Nanobody mutations at the surface of a glycine cleavage system H protein

This site on the glycine cleavage system H protein from Bacillaceae mixes acidic and hydrophobic side chains across strands, loops and a short helical stretch. A binder has to cover the nonpolar surface while leaving the neighbouring carboxylates and backbone groups either hydrated or paired with polar partners.

Target sequence: MYHSKEHLWVKVDNSIATLGITDYAQSTLGEIVFLELPEVGTSTVKDASFGSIESVKITSELFSPINGQIVEVNTELEGSPELVNESPYDKGWLLKVKASNTEEIKELLNAEEYDNYVSKS

Starting nanobody: EVQLLESGGGEVQPGGSLRLSCAASGFTFSTSIMSWYRQAPGKQREWVSTIGLFGSARYAESVKGRFTISRDNAKNTLYLQMSSLRAEDTAVYYCAKISNRLGDDGGVQNLYWGQGTLVTVKP

Modelled complex:
């Protein structure tokens, strides 16, 4: 599992990257009440905004860790946004993306590097 | 540099309508989360409405059904259509750009603001 400095995790399986926000990020946001995510077929651009996430406190932008094309969006979050709080690495996933270049994913942070990054922030 | 310039405020009778505009520059408008806030005399600034990148809109309970937020990405312009205006809607209305990223500290909304436009609802 890889991580961005924008607090997204990335799991790759057969060139399909699943994206979500980390446990650190969901805990910092608090209770999540709404997400705006792009439609299937939309392109993602590394380090560009692809959507938003709203807690009871604040609204934050979401930034893509990779370039690719969205092949699936988690529509369960429309009725159950709290899944992002309850199950950030499993049921709380956001997008599935066909990665343009899977080698760029290896440049992201592993678990230890991400833990170090957030501890120093 | 982020610049937000509101216009369209003025005096209106109760039950009347106004359309506010916000001209945006200095950032990529089409990928930004935009909001309206308002501040009545002697009150704290309060959230009115937010619109996401793809047009998903949220509203404060006090304005639901009466106000409509919209955006025109080709013109870099945010709008607030206000109808059924009441005396309690009298305020300076501010255009705002949301600047929060994940991992930002806690429950403080981080925003860039415009200068505001005054809306006065008269008897």
């Amino acid at each position: 599992m890889y991580h961005s400095k924008e607090h997204l995790w990335v799991k790759v399986d057969n060139s399909i990257a699943t994206l979500g926000i980390t446990d650190y990020a969901q805990s910092t946001l608090g209770e999540i009440v709404f997400l705006e995510l792009p439609e299937v077929g939309t392109s993602t651009v590394k380090d560009a905004s692809f959507g938003s996430i709203e807690s009871v406190k604040i609204t934050s932008e979401l930034f893509s860790p990779i370039n690719g094309q969205i092949v699936e969006v988690n529509t369960e979050l429309e009725g159950s946004p709290e899944l992002v709080n309850e199950s950030p690495y499993d049921k709380g996933w956001l997008l599935k993306v066909k990665a343009s270049n899977t080698e760029e994913i290896k440049e992201l942070l592993n678990a230890e590097e991400y833990d170090n990054y957030v501890s120093k922030s | 540099e982020v610049q937000l310039l509101e216009s369209g405020g003025g005096e209106v009778q109760p039950g009347g309508s106004l359309r506010l505009s916000c001209a945006a520059s200095g950032f990529t408008f089409s990928t930004s989360i935009m909001s309206w806030y308002r501040q009545a005399p002697g009150k704290q600034r309060e959230w009115v409405s937010t619109i996401g990148l793809f047009g998903s809109a949220r509203y404060a309970e006090s304005v639901k059904g009466r106000f409509t937020i919209s955006r025109d990405n080709a013109k870099n312009t945010l709008y607030l259509q206000m109808s059924s205006l009441r005396a309690e809607d009298t305020a300076v209305y501010y255009c705002a750009k949301i600047s929060n990223r994940l991992g930002d500290d806690g429950g403080v909304q981080n925003l860039y603001w415009g200068q505001g436009t005054l809306v006065t609802v008269k008897p």

All structures here are predictions, and the binding outcomes are computed from them rather than measured. Numbering is sequential along each chain and follows no antibody scheme. Each variant is made from, and compared with, the baseline, meaning the best design so far.

1. R101N, in CDR3, weakens predicted binding. The binder's Arg101 forms a salt bridge with target Glu6 and lies against Phe63, whereas asparagine only grazes target Ser60 and Phe63. The shorter, neutral side chain probably lacks both the reach and the charge for this spot. New hydrogen bonds to target His7, from binder Asp104 and the Leu102 backbone, do not make up the loss, and Arg101 stays.

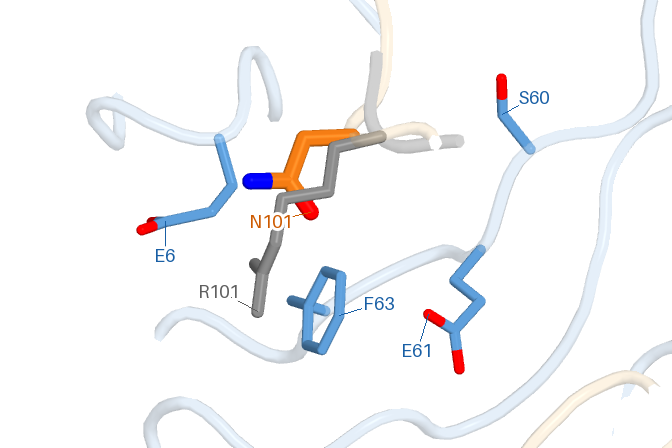
R101N beside target Glu6, Ser60, Glu61 and Phe63, with the old side chain in gray, the new one in orange and the target in blue. Only one of the repeated predictions is pictured each time, with dashes for its possible hydrogen bonds; the discussion ignores those that don't recur across predictions.

2. With L102S, at the next CDR3 position, predicted binding is far weaker. Leucine nestles among target His7, Ile21, Ala25, Leu29 and Leu62, a largely hydrophobic pocket between helix and strands. The serine variant cannot be placed reliably, so its contacts are unknown, but a small hydroxyl side chain would presumably leave much of that pocket empty.

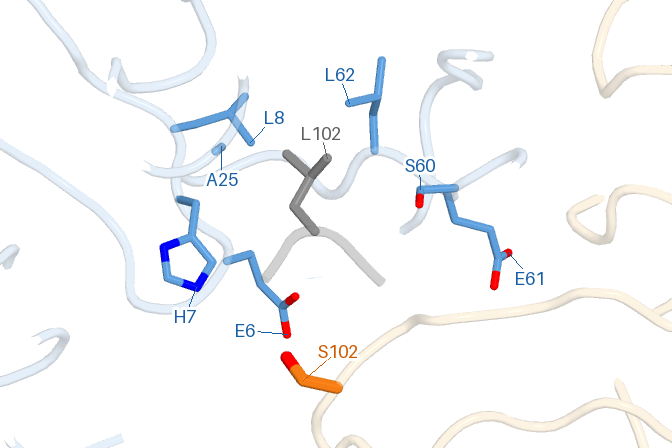
L102S laid onto the earlier design's pose, near target His7, Ala25 and Leu62.

3. L102D also makes predicted binding much weaker, and the model settles on no dependable arrangement. Aspartate branches much as leucine does, but taking its place would mean stripping water from a carboxylate in nonpolar surroundings, on an already acidic surface. That cost is a likely reason for the result.

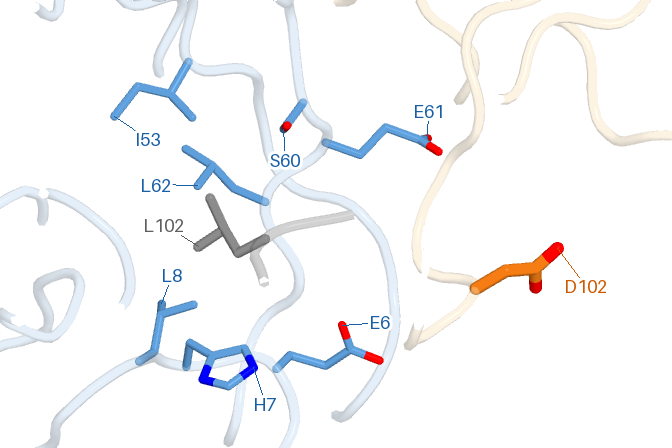
L102D laid onto the earlier design's pose, near target Glu6, His7, Ile53 and Leu62.

4. For L102F, predicted binding is again far weaker, with the binder's placement uncertain. Phenylalanine is hydrophobic, but its rigid ring may not fit the space that leucine fills. Together, the three replacements suggest that the pocket selects for size and shape as well as nonpolar character. The starting design remains the baseline.

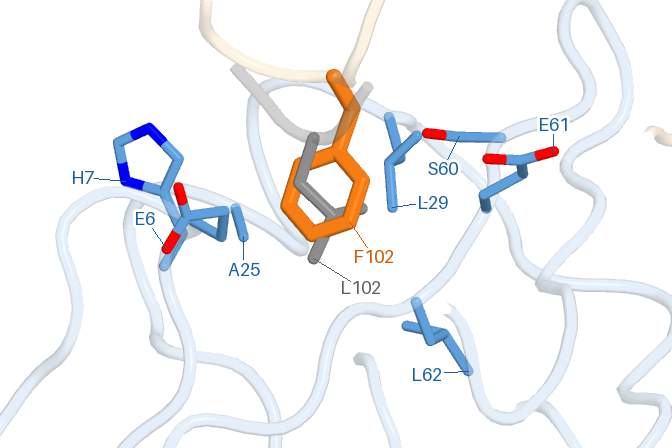
L102F with target His7, Ala25, Leu29 and Leu62.

5. F54Y/S56R, in CDR2, strengthens predicted binding. Tyr54 keeps the ring's contacts with target Glu36, Leu37, Pro38 and Phe50, and its hydroxyl adds a hydrogen bond to the Phe50 backbone. Arg56 gives up serine's side-chain hydrogen bond to Glu36 but still rests on target Phe34 and Glu36, and both positions retain their backbone hydrogen bonds with Glu36. The added bond, the positive charge near an acidic surface, or both could be responsible. The pair is carried forward.

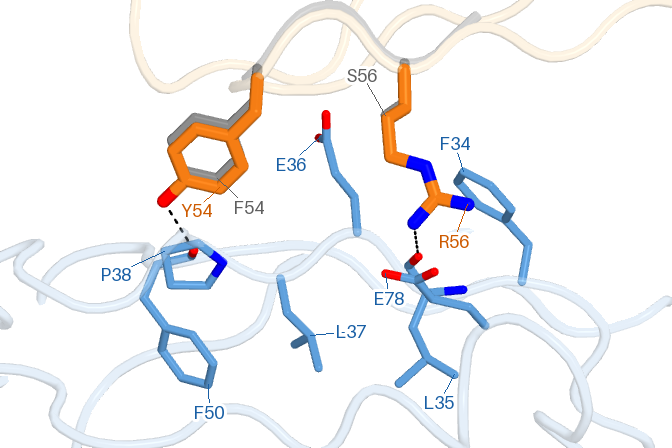
F54Y/S56R with target Phe34, Glu36, Leu37, Pro38 and Phe50.

6. S99K, in CDR3, leaves predicted binding about the same. Serine only brushes target Glu61, and lysine finds no lasting partner. Extra positive charge seems to offer little at a position so loosely engaged with the target, and the mutation is not kept.

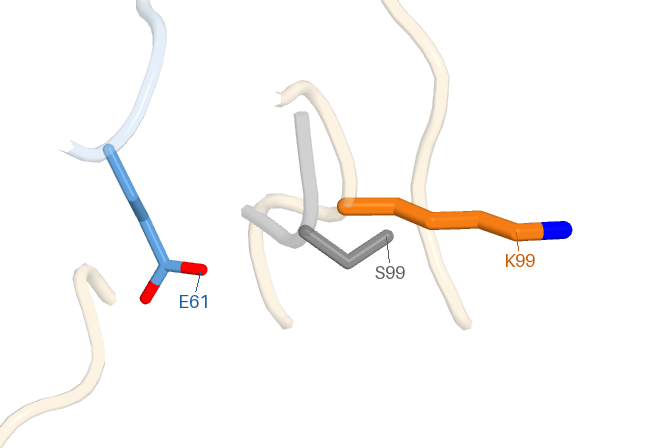
S99K with target Glu61.

7. After Y54M in CDR2, predicted binding is essentially unchanged. Methionine preserves the backbone hydrogen bond with target Glu36 and still covers Glu36, Leu37 and Pro38, though it loses both the packing and the hydrogen bond at Phe50. Elsewhere, binder Asn100 gains contact with target Ile58. A sizeable nonpolar side chain appears sufficient here, which cautions against crediting the earlier gain to the tyrosine hydroxyl. The baseline keeps Tyr54.

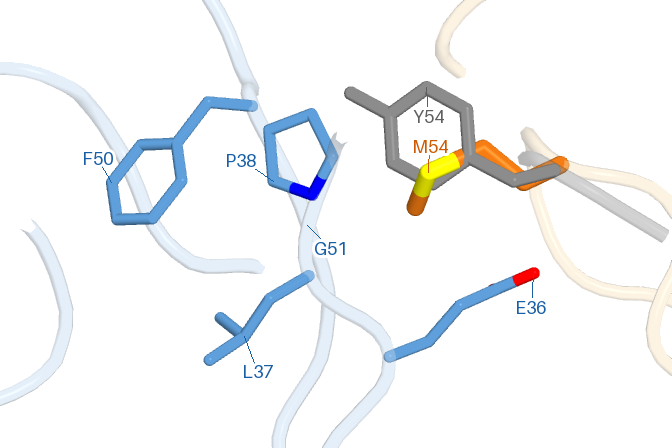
Y54M with target Glu36, Leu37, Pro38 and Phe50.

8. T31P/R101L, spanning CDR1 and CDR3, gives far weaker predicted binding. In the baseline, Thr31 lightly touches target Ser49 and Glu61, while Arg101 pairs with Glu6 and lies against Phe63. The variant yields no trustworthy complex. Leucine cannot form the salt bridge, as asparagine could not, and proline may distort CDR1, but their shares of the loss cannot be separated. Neither is kept.

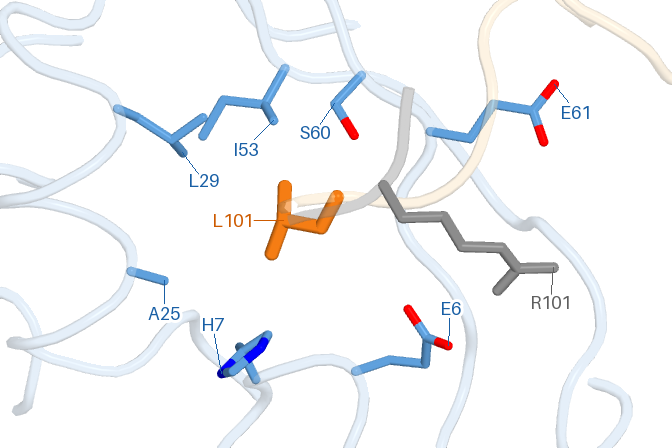
R101L with target Glu6, His7, Ser60 and Glu61 among the residues shown.

9. I33S, in CDR1, results in weaker predicted binding. Isoleucine lies across target Ser52, Thr59 and Glu61 on the strand surface, while serine barely reaches Ser52. Even polar residues offer carbon atoms to pack against, and losing that cover probably explains the decline. Ile33 stays.

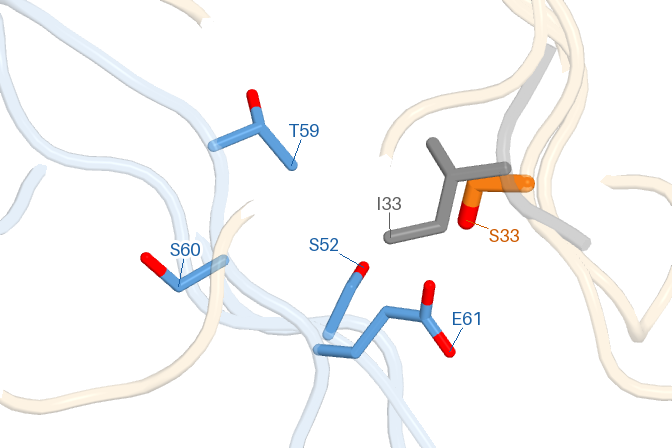
I33S with target Ser52, Thr59, Ser60 and Glu61.

10. S99G, in CDR3, makes no real difference to predicted binding. The faint contact with target Glu61 disappears. Binder Thr31 gains a backbone hydrogen bond with target Ser49, while binder Ile33, Gly55 and Arg58 lose contacts with target Thr59, Glu36 and Phe34, respectively. As with lysine, the side chain at position 99 seems to matter little, and the baseline is unchanged.

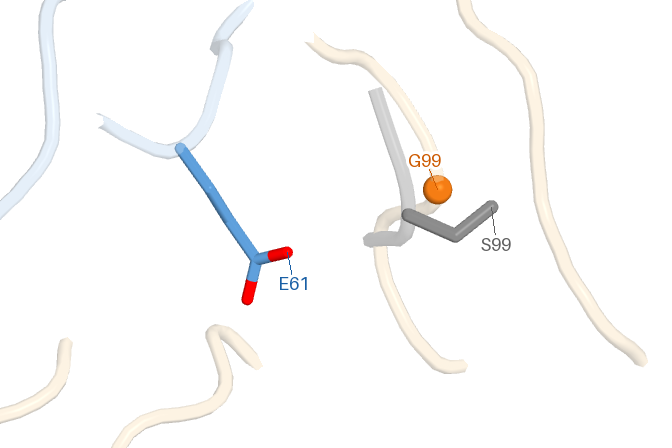
S99G with target Glu61.

11. With G106P, further along CDR3, predicted binding is stronger. Glycine has no stable contact, whereas the proline ring meets target Thr28, Lys57 and Ile58. Binder Asn100 also settles against Ile58 and hydrogen-bonds to the target Thr59 backbone, as binder Gln109 loses its own bond there. Proline plausibly helps both by adding nonpolar surface and by restraining a flexible loop. It joins the baseline.

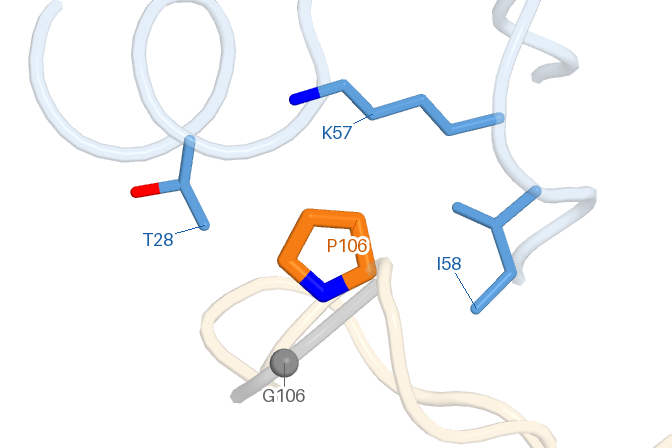
G106P with target Thr28, Lys57 and Ile58, the old binder laid onto the new pose.

12. R58K/N100Q, in CDR2 and CDR3, holds predicted binding roughly level. In the current baseline Arg58 forms a salt bridge with target Glu54, which lysine retains while losing contact with Phe34. Gln100 keeps the backbone-to-backbone hydrogen bond with target Glu61, but the bond to the Thr59 backbone passes back to binder Gln109. Binder Pro106 also slips away from target Lys57 and Ile58. These conservative swaps seem to preserve enough of the original chemistry, though neither is adopted.

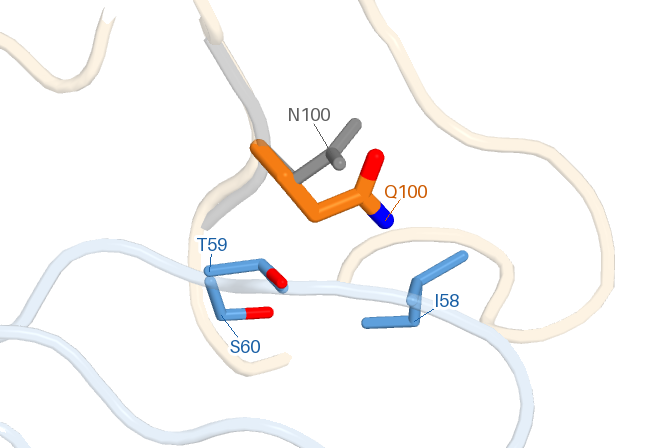
N100Q with target Ile58, Thr59 and Ser60.

13. R58I/G103N, in the same two loops, weakens predicted binding sharply. Ile58 loses the salt bridge and scarcely reaches target Glu54. Gly103 only skims target His7, Tyr24 and Thr28, whereas Asn103 hydrogen-bonds to His7 and Tyr117. Meanwhile binder Leu102 loses contact with target Ala25, and binder Gln109 replaces Asn100 in bonding to the target Thr59 backbone. The missing charge, a disturbed loop beside Leu102, or both may outweigh the new bonds. The pair is dropped.

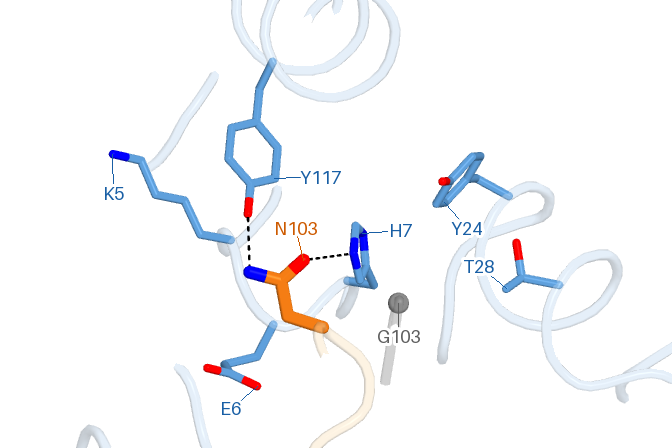
G103N with target His7, Tyr24, Thr28 and Tyr117.

14. L111Y, near the end of CDR3, leaves predicted binding much as it was. Neither side chain makes a persistent contact with the target, which probably explains the tolerance, although binder Pro106 loses touch with target Thr28. Leu111 stays.

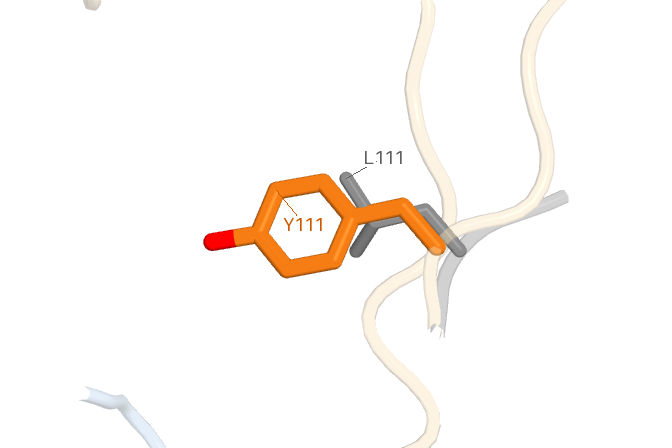
L111Y, with no target residue close enough to be drawn.

15. For L53Y/N100K, in CDR2 and CDR3, predicted binding is much weaker. Tyr53 retains leucine's contacts with target Glu36, Ser49, Phe50 and Gly51 and adds hydrogen bonds to Ser49 and Glu61. Lys100 keeps the backbone pairing with target Glu61 but cedes the Thr59 bond to binder Gln109. Other CDR3 contacts shift too: Arg101 gains packing against target Glu6, Leu102 trades Ala25 for Ser60, and Pro106 leaves Lys57 and Ile58. Several of these shifts also occur in R58K/N100Q at no net cost, so the contacts do not fully explain the drop. Neither mutation is kept.

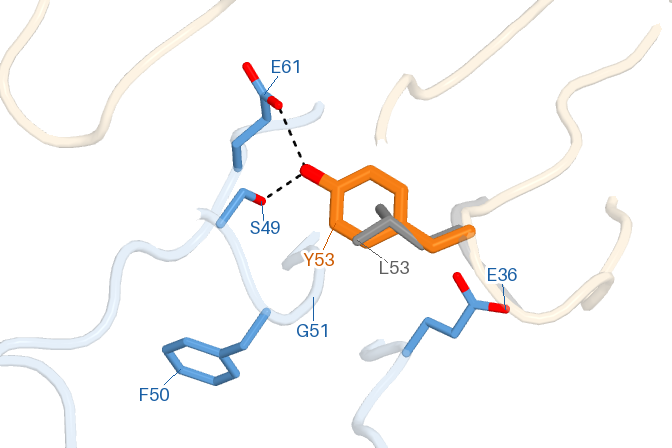
L53Y with target Glu36, Ser49, Phe50, Gly51 and Glu61.

16. A57T, in CDR2, gives stronger predicted binding. Neither alanine nor threonine steadily touches the target, but the neighbouring binder Arg56 gains a salt bridge with target Glu54, while binder Leu53 loses contact with target Ser49 and Phe50. The effect is presumably indirect, with the beta-branched threonine favoring a loop shape that brings Arg56 to the carboxylate. The mutation is kept.

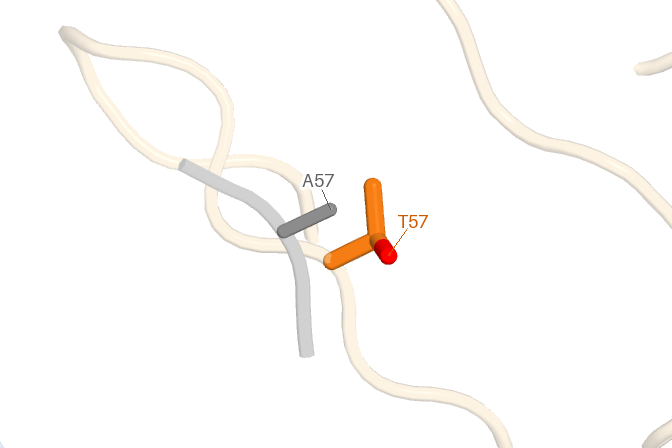
A57T, with no target residue close enough to be drawn.

The best design overall carries F54Y/S56R/A57T/G106P. Its predicted binding is far stronger than that of the starting nanobody, and its interface is modelled with confidence.

Final sequence: EVQLLESGGGEVQPGGSLRLSCAASGFTFSTSIMSWYRQAPGKQREWVSTIGLYGRTRYAESVKGRFTISRDNAKNTLYLQMSSLRAEDTAVYYCAKISNRLGDDPGVQNLYWGQGTLVTVKP

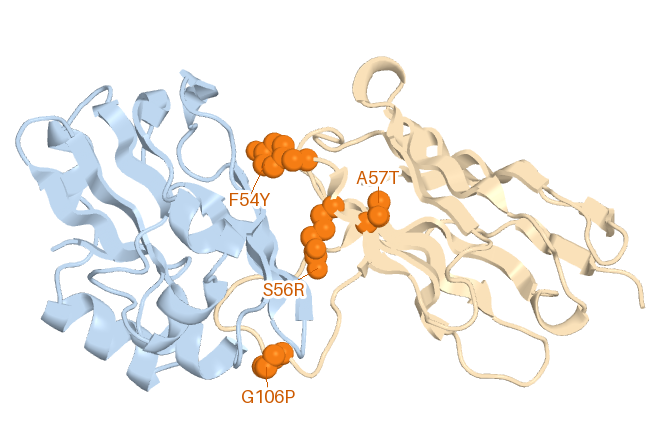
The whole final complex, with the target in pale blue, the binder in pale orange and the side chains that differ from the start as orange spheres.

The predictions favor a binder that engages this target mainly through CDR3 and CDR2. In CDR3, they favor leucine at position 102 for the hydrophobic pocket, arginine at 101 to reach target Glu6, and proline at 106 against target Thr28, Lys57 and Ile58. Position 100 pairs its backbone with target Glu61 and appears to accept either amide side chain. In CDR2, binder residues 53 to 56 make backbone hydrogen bonds with target Glu36, and position 54 suits a large, mostly nonpolar side chain such as tyrosine or methionine. Positive charges at 56 and 58 meet target Glu54, apparently helped by threonine at 57. CDR1 adds nonpolar cover over the strands through Ile33.

The predictions disfavor small polar, acidic or aromatic replacements for Leu102, and short polar residues at 33 or 101. T31P/R101L, R58I/G103N and L53Y/N100K are disfavored as pairs, the latter two despite new hydrogen bonds. The mutations tried at 99 and 111 change little, and added charge looks most useful where it can reach a specific partner.